Designing an antibody Fv against UPF0352 protein VF_1649

The starting design was an antibody Fv set against a largely helical surface of its target, UPF0352 protein VF_1649 from Aliivibrio fischeri.

Target: MAITSKYSNKQIEQMLTEMVDVLDKHRAPADLSLMLVGNIATNVLNQEVPAEQRQIIAEKFAQALLSSLDKPKTH

Starting design: VH: QVQLQESGPGLVKPSQTLSLTCSFSGFFVPNIFGLDGWIRQPSGKGLEWLAHIFLFGATIYNPSLKSRLTISKDTSKNQVSLKITSVTAADTAVYFCARINHLLSNIDSWGQGTLVTVSS VL: DIQMTQSTSSLSASVGDRVTITCRASQSIKGILNWYQQKPGKAVKLLIYWASTLQSGVPSRFSGSGSGTDYTLTISSLQQEDFATYFCQQDYSNPLTFGQGTKLEIK

The predicted pose of the binder on its target:
Amino acid sequence: MAITSKYSNKQIEQMLTEMVDVLDKHRAPADLSLMLVGNIATNVLNQEVPAEQRQIIAEKFAQALLSSLDKPKTH
Amino acid sequence: QVQLQESGPGLVKPSQTLSLTCSFSGFFVPNIFGLDGWIRQPSGKGLEWLAHIFLFGATIYNPSLKSRLTISKDTSKNQVSLKITSVTAADTAVYFCARINHLLSNIDSWGQGTLVTVSS
Amino acid sequence: DIQMTQSTSSLSASVGDRVTITCRASQSIKGILNWYQQKPGKAVKLLIYWASTLQSGVPSRFSGSGSGTDYTLTISSLQQEDFATYFCQQDYSNPLTFGQGTKLEIK
Repeated sequence: MAITSKYSNKQIEQMLTEMVDVLDKHRAPADLSLMLVGNIATNVLNQEVPAEQRQIIAEKFAQALLSSLDKPKTH
Repeated sequence: QVQLQESGPGLVKPSQTLSLTCSFSGFFVPNIFGLDGWIRQPSGKGLEWLAHIFLFGATIYNPSLKSRLTISKDTSKNQVSLKITSVTAADTAVYFCARINHLLSNIDSWGQGTLVTVSS
Repeated sequence: DIQMTQSTSSLSASVGDRVTITCRASQSIKGILNWYQQKPGKAVKLLIYWASTLQSGVPSRFSGSGSGTDYTLTISSLQQEDFATYFCQQDYSNPLTFGQGTKLEIK
């Protein structure tokens, strides 16, 4: 038996759309949008991740973000 | 559900380049915390992590093999590839592709593996 | 690199037995420890992550414990489908490393 995603694609897509719609409805500029997303991420880490693992999981979160930014193009 | 399937040459001669491909089915919304990777297991031996690649192409390699490894991703074909240059008999193994949950720090999906033998 | 050691390479047991498999890290991995089940011809299956958190769909007879350098996987009442090889693995730091495995065989 293959191990698969815990959540359905439809569920994830719907939730992401609703979250983005809140930002769009208020015409949130980049600084407000990043402030909101950062506070939500911090609250989730503090509430849902055990204290012993919290720092390491936060570092992995940050690494994934940094590794997912578009690279500068050369040429 | 995401299903992973390895494809490889079966037999490779020493000093050549070993090329492997992992194909996925059942895609969902892009996930910056879902990485793709490769692990191998030589016959009767333990598992060895080789590399993984982030959604948009950043890579991490096992330092012991880094000079010979290249991992790449073709999102239009839903494929991740691994190349190992200058192979020897020590590279004979079952090769697994895998989905890494970077945030939970685990490997949550594995392919069934493909055997690659390096022999004259 | 963090070395993962499973001191027992093979273990014989009967259906219904309580089985404990141990894993030791060469330095503290702060509970970033996973357990996997490998059967011939099947995809490897994640059982436990964060040392003690049960993966979705894994039977409750599997449990994990430990901290620092010493970790255990316990099967409380062995079933016929549980005969397999079990690996621990750390993702605390790169490179990711695995224990050599413990093969659980029918007695």

Binder residues are labelled VH or VL and numbered sequentially along each chain; residues without a chain label are the target's. The structures and binding effects are all model predictions, and experiments might disagree with them.

Hydrophobic side chains lay along one target helix, with VL I32, W50 and Y92 near its start and VH L103, F33, F54, I32 and F56 continuing toward S68. Midway, K60 formed a salt bridge with VL D91, while VH H102 hydrogen-bonded to Q63 and the K60 backbone. VH F27 and V29 reached another helix, around N9 to E13.

1. The first design combined VH A58T/S105W with VL W50M. VH A58 had touched S67, VH S105 had touched K60, and VL W50 had covered P50 and I57. Predicted affinity fell, so the start remained the working design. No reliable pose emerged to show which edit was responsible.

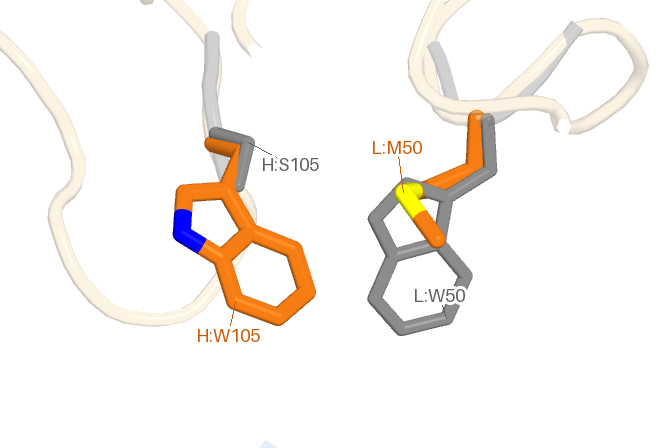
VL W50M and VH S105W, with the old binder laid onto the new pose, old side chains gray and new ones orange; target residues, elsewhere blue, are too distant to be drawn. Each close-up shows one of several predicted models, with close polar atoms joined by dashes; the text goes by what most predictions agree on, which may be fewer bonds.

2. VH F56K replaced a phenylalanine that rested against S68. Predicted affinity rose slightly, and this became the working design. The lysine kept the S68 contact and added a salt bridge to D70. Its hydrocarbon stem probably stood in for the ring while its charged tip reached the acid.

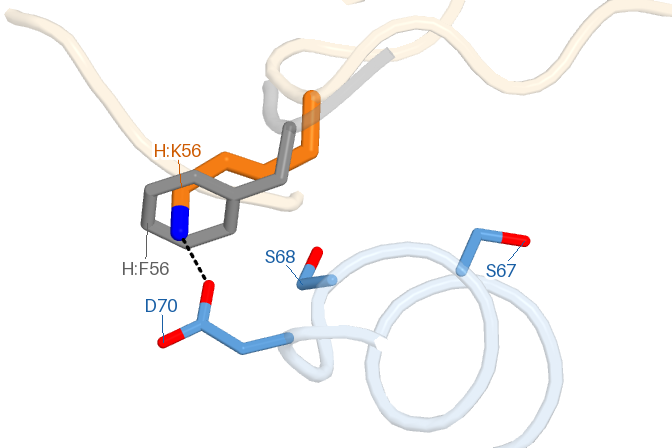
VH F56K beside target S67, S68 and D70.

3. In VH F27Q/F28N/L103V, the two phenylalanines had lain against N9, the second only faintly, and the leucine against I57 and F61. Predicted affinity held steady, and the edits were not kept. VH Q27 bonded to N9 through its backbone, and VH V103 retained F61 but lost I57. New contacts at the target's N-terminus may have compensated.

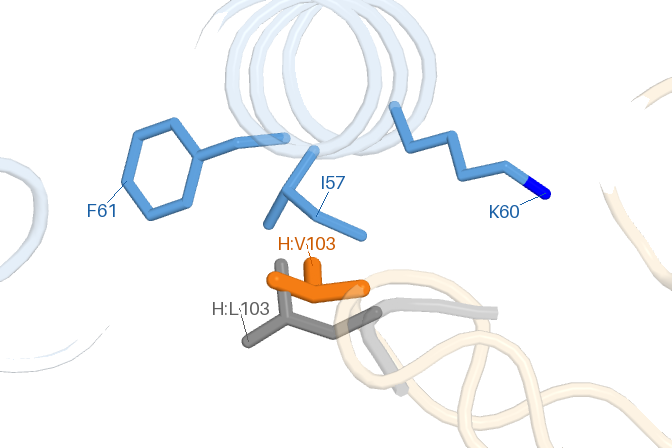
VH L103V with target I57, K60 and F61.

4. VH V29W/F54V came with VL W50M. VH V29 had contacted N9, VH F54 had spanned Q63, A64 and S67, and VL W50 had met P50 and I57. Predicted affinity fell sharply, and the complex could not be modelled with confidence. The VL edit, shared with design 1, was a suspect, though neither design isolated it.

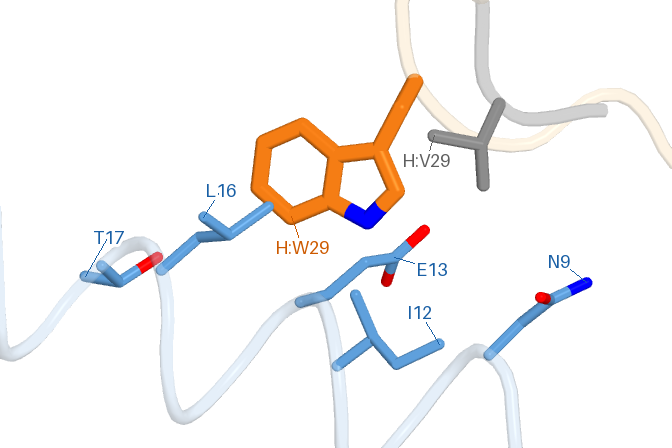
VH V29W near target N9, I12 and E13, with the old binder laid onto the new pose.

5. VH F28Y added a hydroxyl to a ring that only grazed N9. There was no real change in predicted affinity, and the working design stood. The tyrosine found no steady partner, which probably explained its small effect.

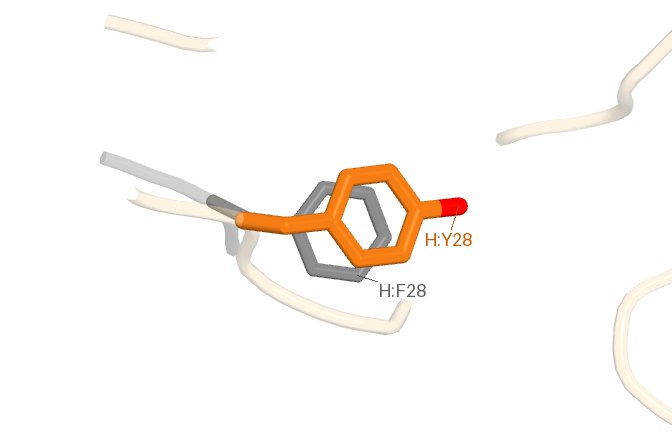
VH F28Y, with no target residue near enough to be drawn.

6. VH K56G/S105D was paired with VL K30Y. VH K56 had engaged S68 and D70, VH S105 had touched K60, and VL K30 had leaned on E52 while its backbone bonded to Q53. A large fall in predicted affinity followed, with no dependable pose. Glycine could not bridge to D70, but the other edits might also have contributed.

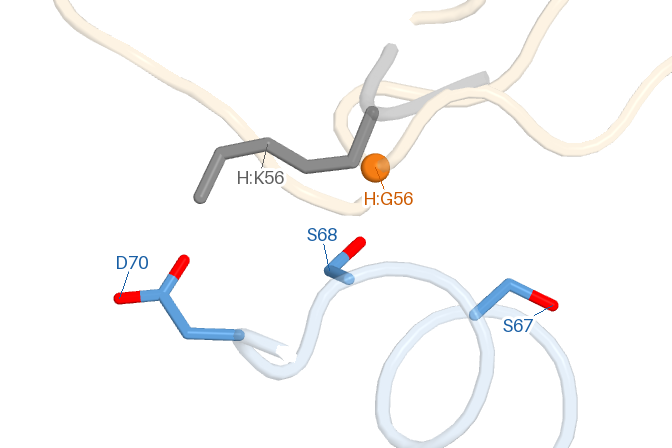
VH K56G with target S67, S68 and D70.

7. VH F33W enlarged the ring that sat on F61 and A64. Predicted affinity fell. The pose became uncertain, so the cause could only be inferred: the bulkier indole may not have fitted where phenylalanine lay against the helix.

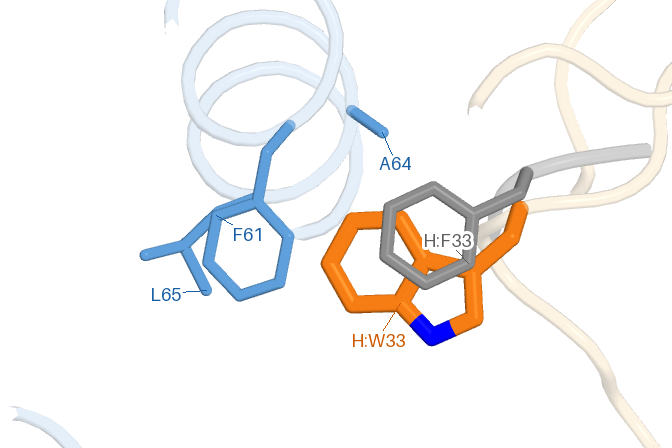
VH F33W beside target F61, A64 and L65.

8. This design joined VH F54Y/A58S to VL K30G/D91E. VH F54 had covered Q63, A64 and S67, VH A58 had brushed S67, VL K30 had met E52 and Q53, and VL D91 had paired with K60. Predicted affinity fell steeply, and no trustworthy pose was found. The longer glutamate might have disturbed the K60 pairing, although any of the edits could have mattered.

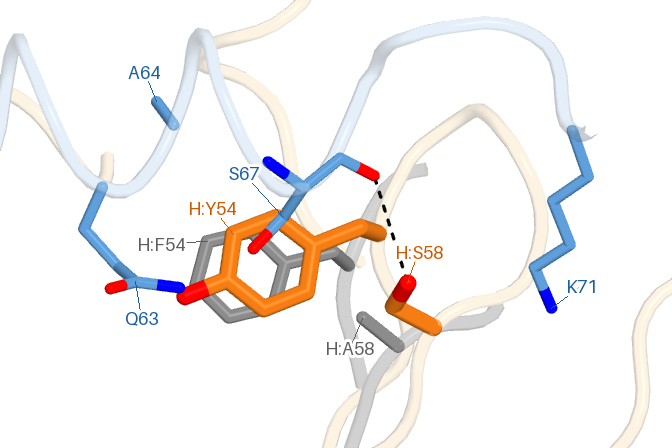
VH F54Y/A58S with target Q63, A64, S67 and K71.

9. VH I32Q/F54W/R99E/H102W replaced an isoleucine on S68, a phenylalanine on Q63, A64 and S67, an arginine without steady contact, and a histidine on K60 and Q63. Predicted affinity barely moved, so nothing was carried forward. VH W102 kept the bond to the K60 backbone, plausibly because tryptophan also has a ring NH. VH Q32, W54 and E99 met S68, S67 and S5 respectively, but lost VL contacts with E52, Q53 and I56 may have offset any gain.

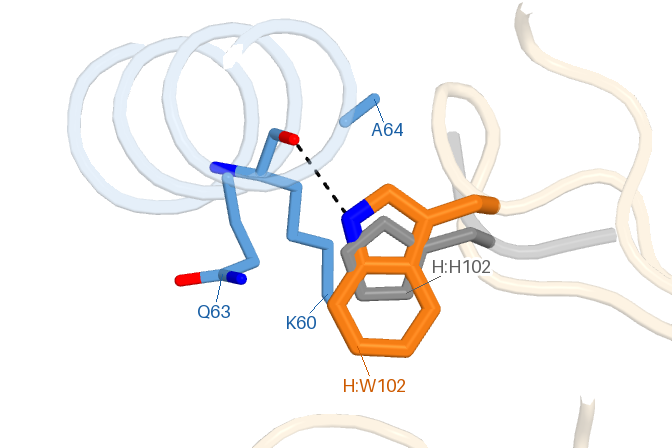
VH H102W against target K60, Q63 and A64.

10. VH V29L lengthened a side chain that touched N9. The edit left predicted affinity about level and was set aside. Leucine reached I12 and E13 as well, while VL Y92 lost I56, so the extra packing may have been merely a trade.

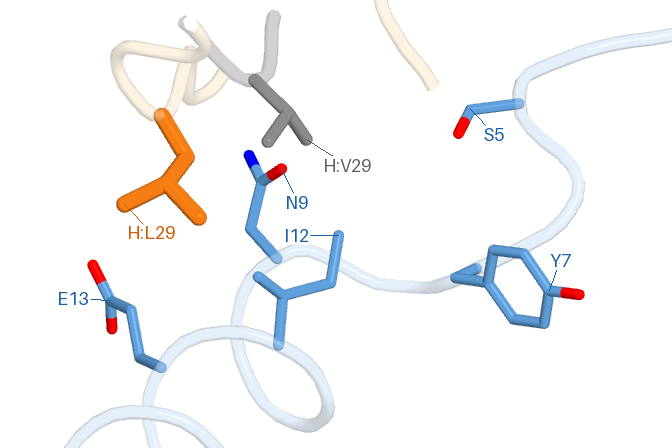
VH V29L near target N9, I12 and E13.

11. VH F27L removed an aromatic ring from its place against N9. Predicted affinity was essentially unchanged, and phenylalanine stayed. The leucine only skimmed N9 and K10, while VH D108 gained a salt bridge to K6. As in design 3, the ring seemed dispensable.

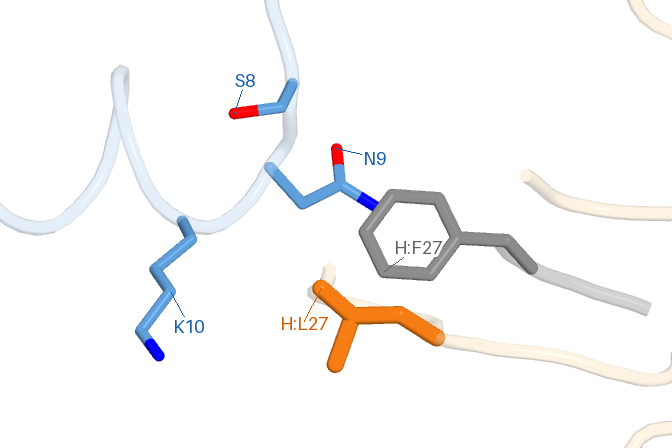
VH F27L with target S8, N9 and K10.

12. VH V29S/N106F was tried with VL K30N. VH V29 had touched N9, VH N106 had no steady partner, and VL K30 had met E52 and Q53. With predicted affinity about the same, the working design stood. VH S29 hydrogen-bonded to E13 and VL N30 to the E52 backbone, while VH F106 made no steady contact. Such surface bonds probably gained little over bonds to water.

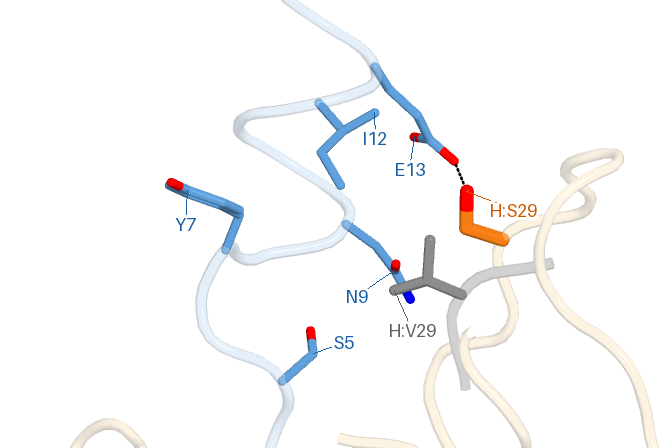
VH V29S near target N9, I12 and E13.

13. VH V29S/I32P and VL K30Y/Y92V came together. The old VH residues had touched N9 and S68, and the old VL residues E52, Q53 and I56. Predicted affinity showed no clear change, and the edits were left behind. In a shifted pose, VH S29 bonded to E13 and VL Y30 spread over E52 and I56, but VH P32 and VL V92 made only faint contact. Gains and losses may have cancelled.

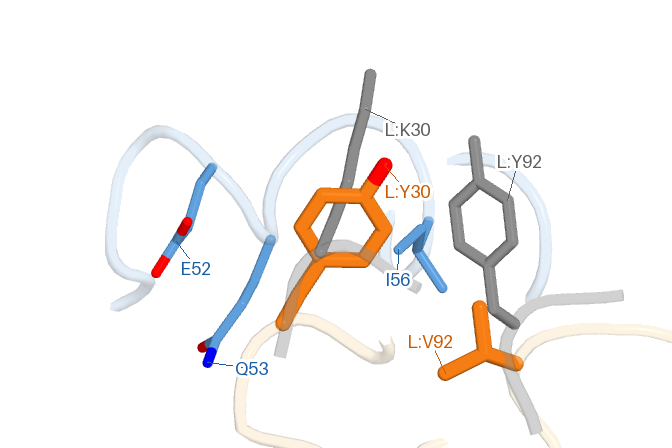
VL K30Y/Y92V with target E52, Q53 and I56.

14. VH F28Y was combined with VL K30Y/Y92V. VH F28 had grazed N9, VL K30 had met E52 and Q53, and VL Y92 had rested on I56. Predicted affinity rose greatly, making this the working design. VL Y30 and V92 both lay against I56, while VH Y28 still hardly reached N9. A better hydrophobic fit around I56 was plausible, but neither the VH edit in design 5 nor the VL pair in design 13 had brought a rise, so the credit belonged to the combination.

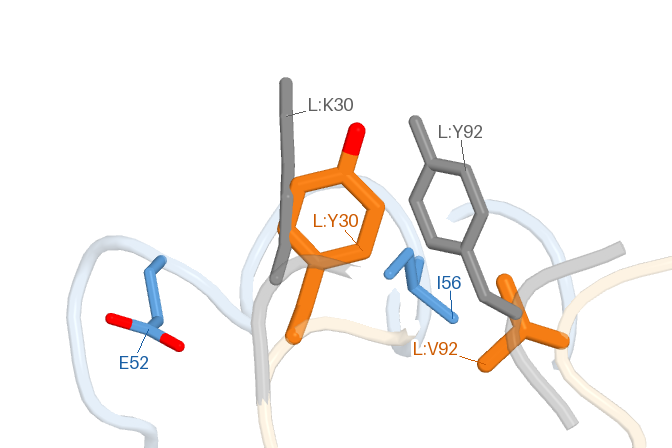
VL K30Y/Y92V beside target E52 and I56.

15. Next came VH G34L/I60L with VL G31S/T53N. VH I60 had brushed Q63 and VL G31 had brushed Q53; the other two had no steady contact. Predicted affinity rose, and all four edits entered the working design. The new side chains touched the target lightly at most, although VL Y49 gained a bond to the I3 backbone and VH F27 and L104 reached K10 and S5. The benefit may have been indirect, through loop shape.

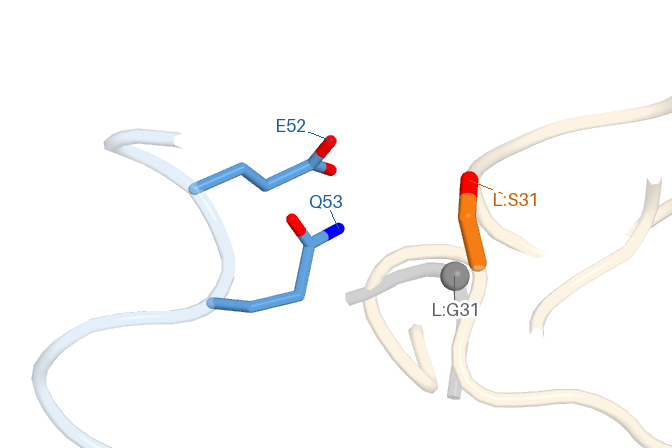
VL G31S with target E52 and Q53.

16. VL N53T restored threonine where asparagine just reached I3. Predicted affinity stayed level, and the working design kept asparagine. Threonine touched I3 just as lightly, suggesting that the previous rise owed more to the other three edits.

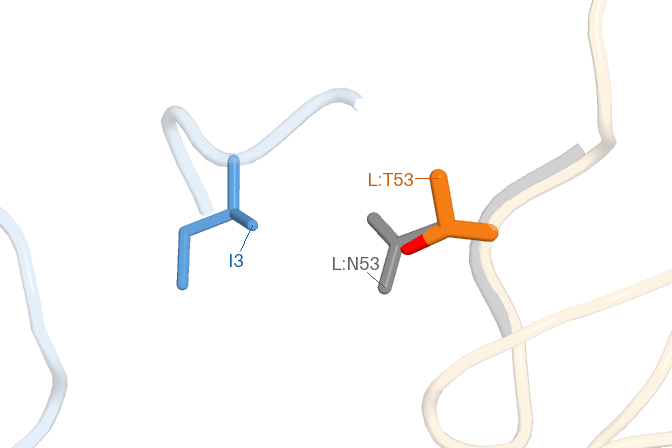
VL N53T beside target I3.

17. VH N31F/K56N accompanied VL W50L. VH N31 had grazed I12, VH K56 had engaged S68 and D70, and VL W50 had covered I3, Q53 and I57. Predicted affinity fell a long way. VH N56 bonded to the backbone of S67 and L69 but lacked the salt bridge, VL L50 scarcely reached Q53 and I57, and VH F31 found no steady partner. Losing both the charge pair and the broad ring was a likely cause.

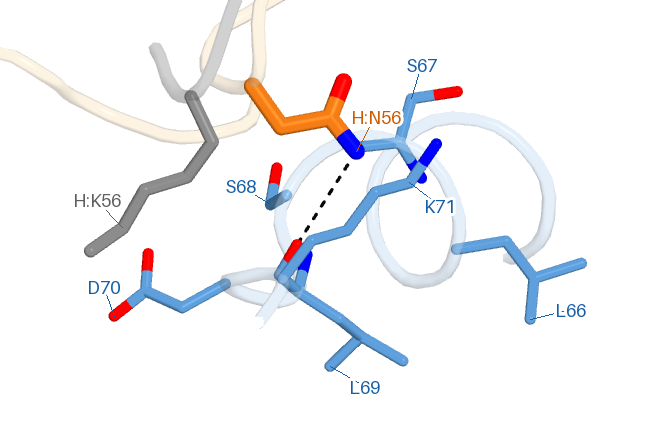
VH K56N along target L66 to K71.

18. VH I32P/L34N/L60I was joined by VL Y30N. VH I32 had lain on A64 and S68, VH L34 had no steady contact, VH L60 had brushed Q63, and VL Y30 had engaged E52, Q53 and I56. The fall in predicted affinity was large. VL N30 kept I56 and bonded to the E52 backbone but lost Q53, while the new VH residues made faint contact or none. Bonding to N9 also rearranged, suggesting a disturbed first VH loop.

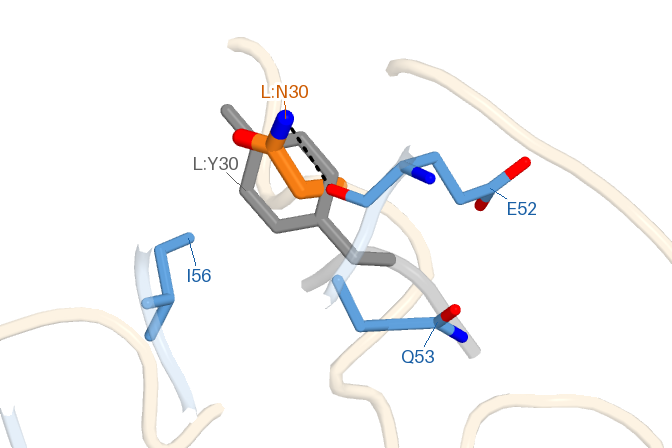
VL Y30N with target E52, Q53 and I56.

19. VH I32P alone replaced the isoleucine on A64 and S68. Predicted affinity fell, and isoleucine stayed. Proline hardly touched either residue, probably because it is shorter and constrains the backbone. That cost may have masked a benefit of the VL edits in design 13.

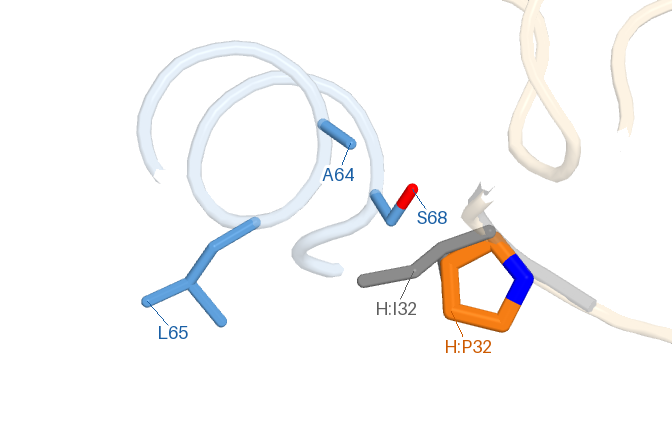
VH I32P beside target A64, L65 and S68.

The best design was design 15, carrying VH F28Y/G34L/F56K/I60L and VL K30Y/G31S/T53N/Y92V. Its interface was confidently modelled, and its predicted affinity stood far above the start's.

Final design: VH: QVQLQESGPGLVKPSQTLSLTCSFSGFYVPNIFLLDGWIRQPSGKGLEWLAHIFLKGATLYNPSLKSRLTISKDTSKNQVSLKITSVTAADTAVYFCARINHLLSNIDSWGQGTLVTVSS VL: DIQMTQSTSSLSASVGDRVTITCRASQSIYSILNWYQQKPGKAVKLLIYWASNLQSGVPSRFSGSGSGTDYTLTISSLQQEDFATYFCQQDVSNPLTFGQGTKLEIK

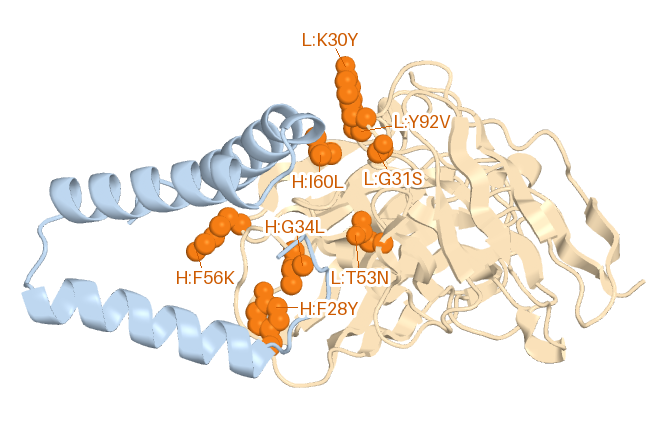
The final complex, with the target pale blue, the binder pale orange and side chains that differ from the start as orange spheres.

The predictions favored hydrophobic cover along the target helix: VL Y30 and V92 around I56, VL W50 over Q53 and I57, VH F33 and L103 on F61, and VH I32 and F54 around A64. They also favored matching charges, with VH K56 at D70 and, less directly tested, VL D91 at K60, beside a ring hydrogen-bond donor at VH 102. VH positions 27 to 29 tolerated several side chains, and extra contacts there did not reliably help.

The clearest edits to avoid were tryptophan at VH 33 and proline at VH 32, each of which lowered predicted affinity alone. Predicted affinity also fell whenever VL W50 or VH K56 was replaced, though always alongside other edits, so the cautious choice was to keep that broad ring and that positive charge.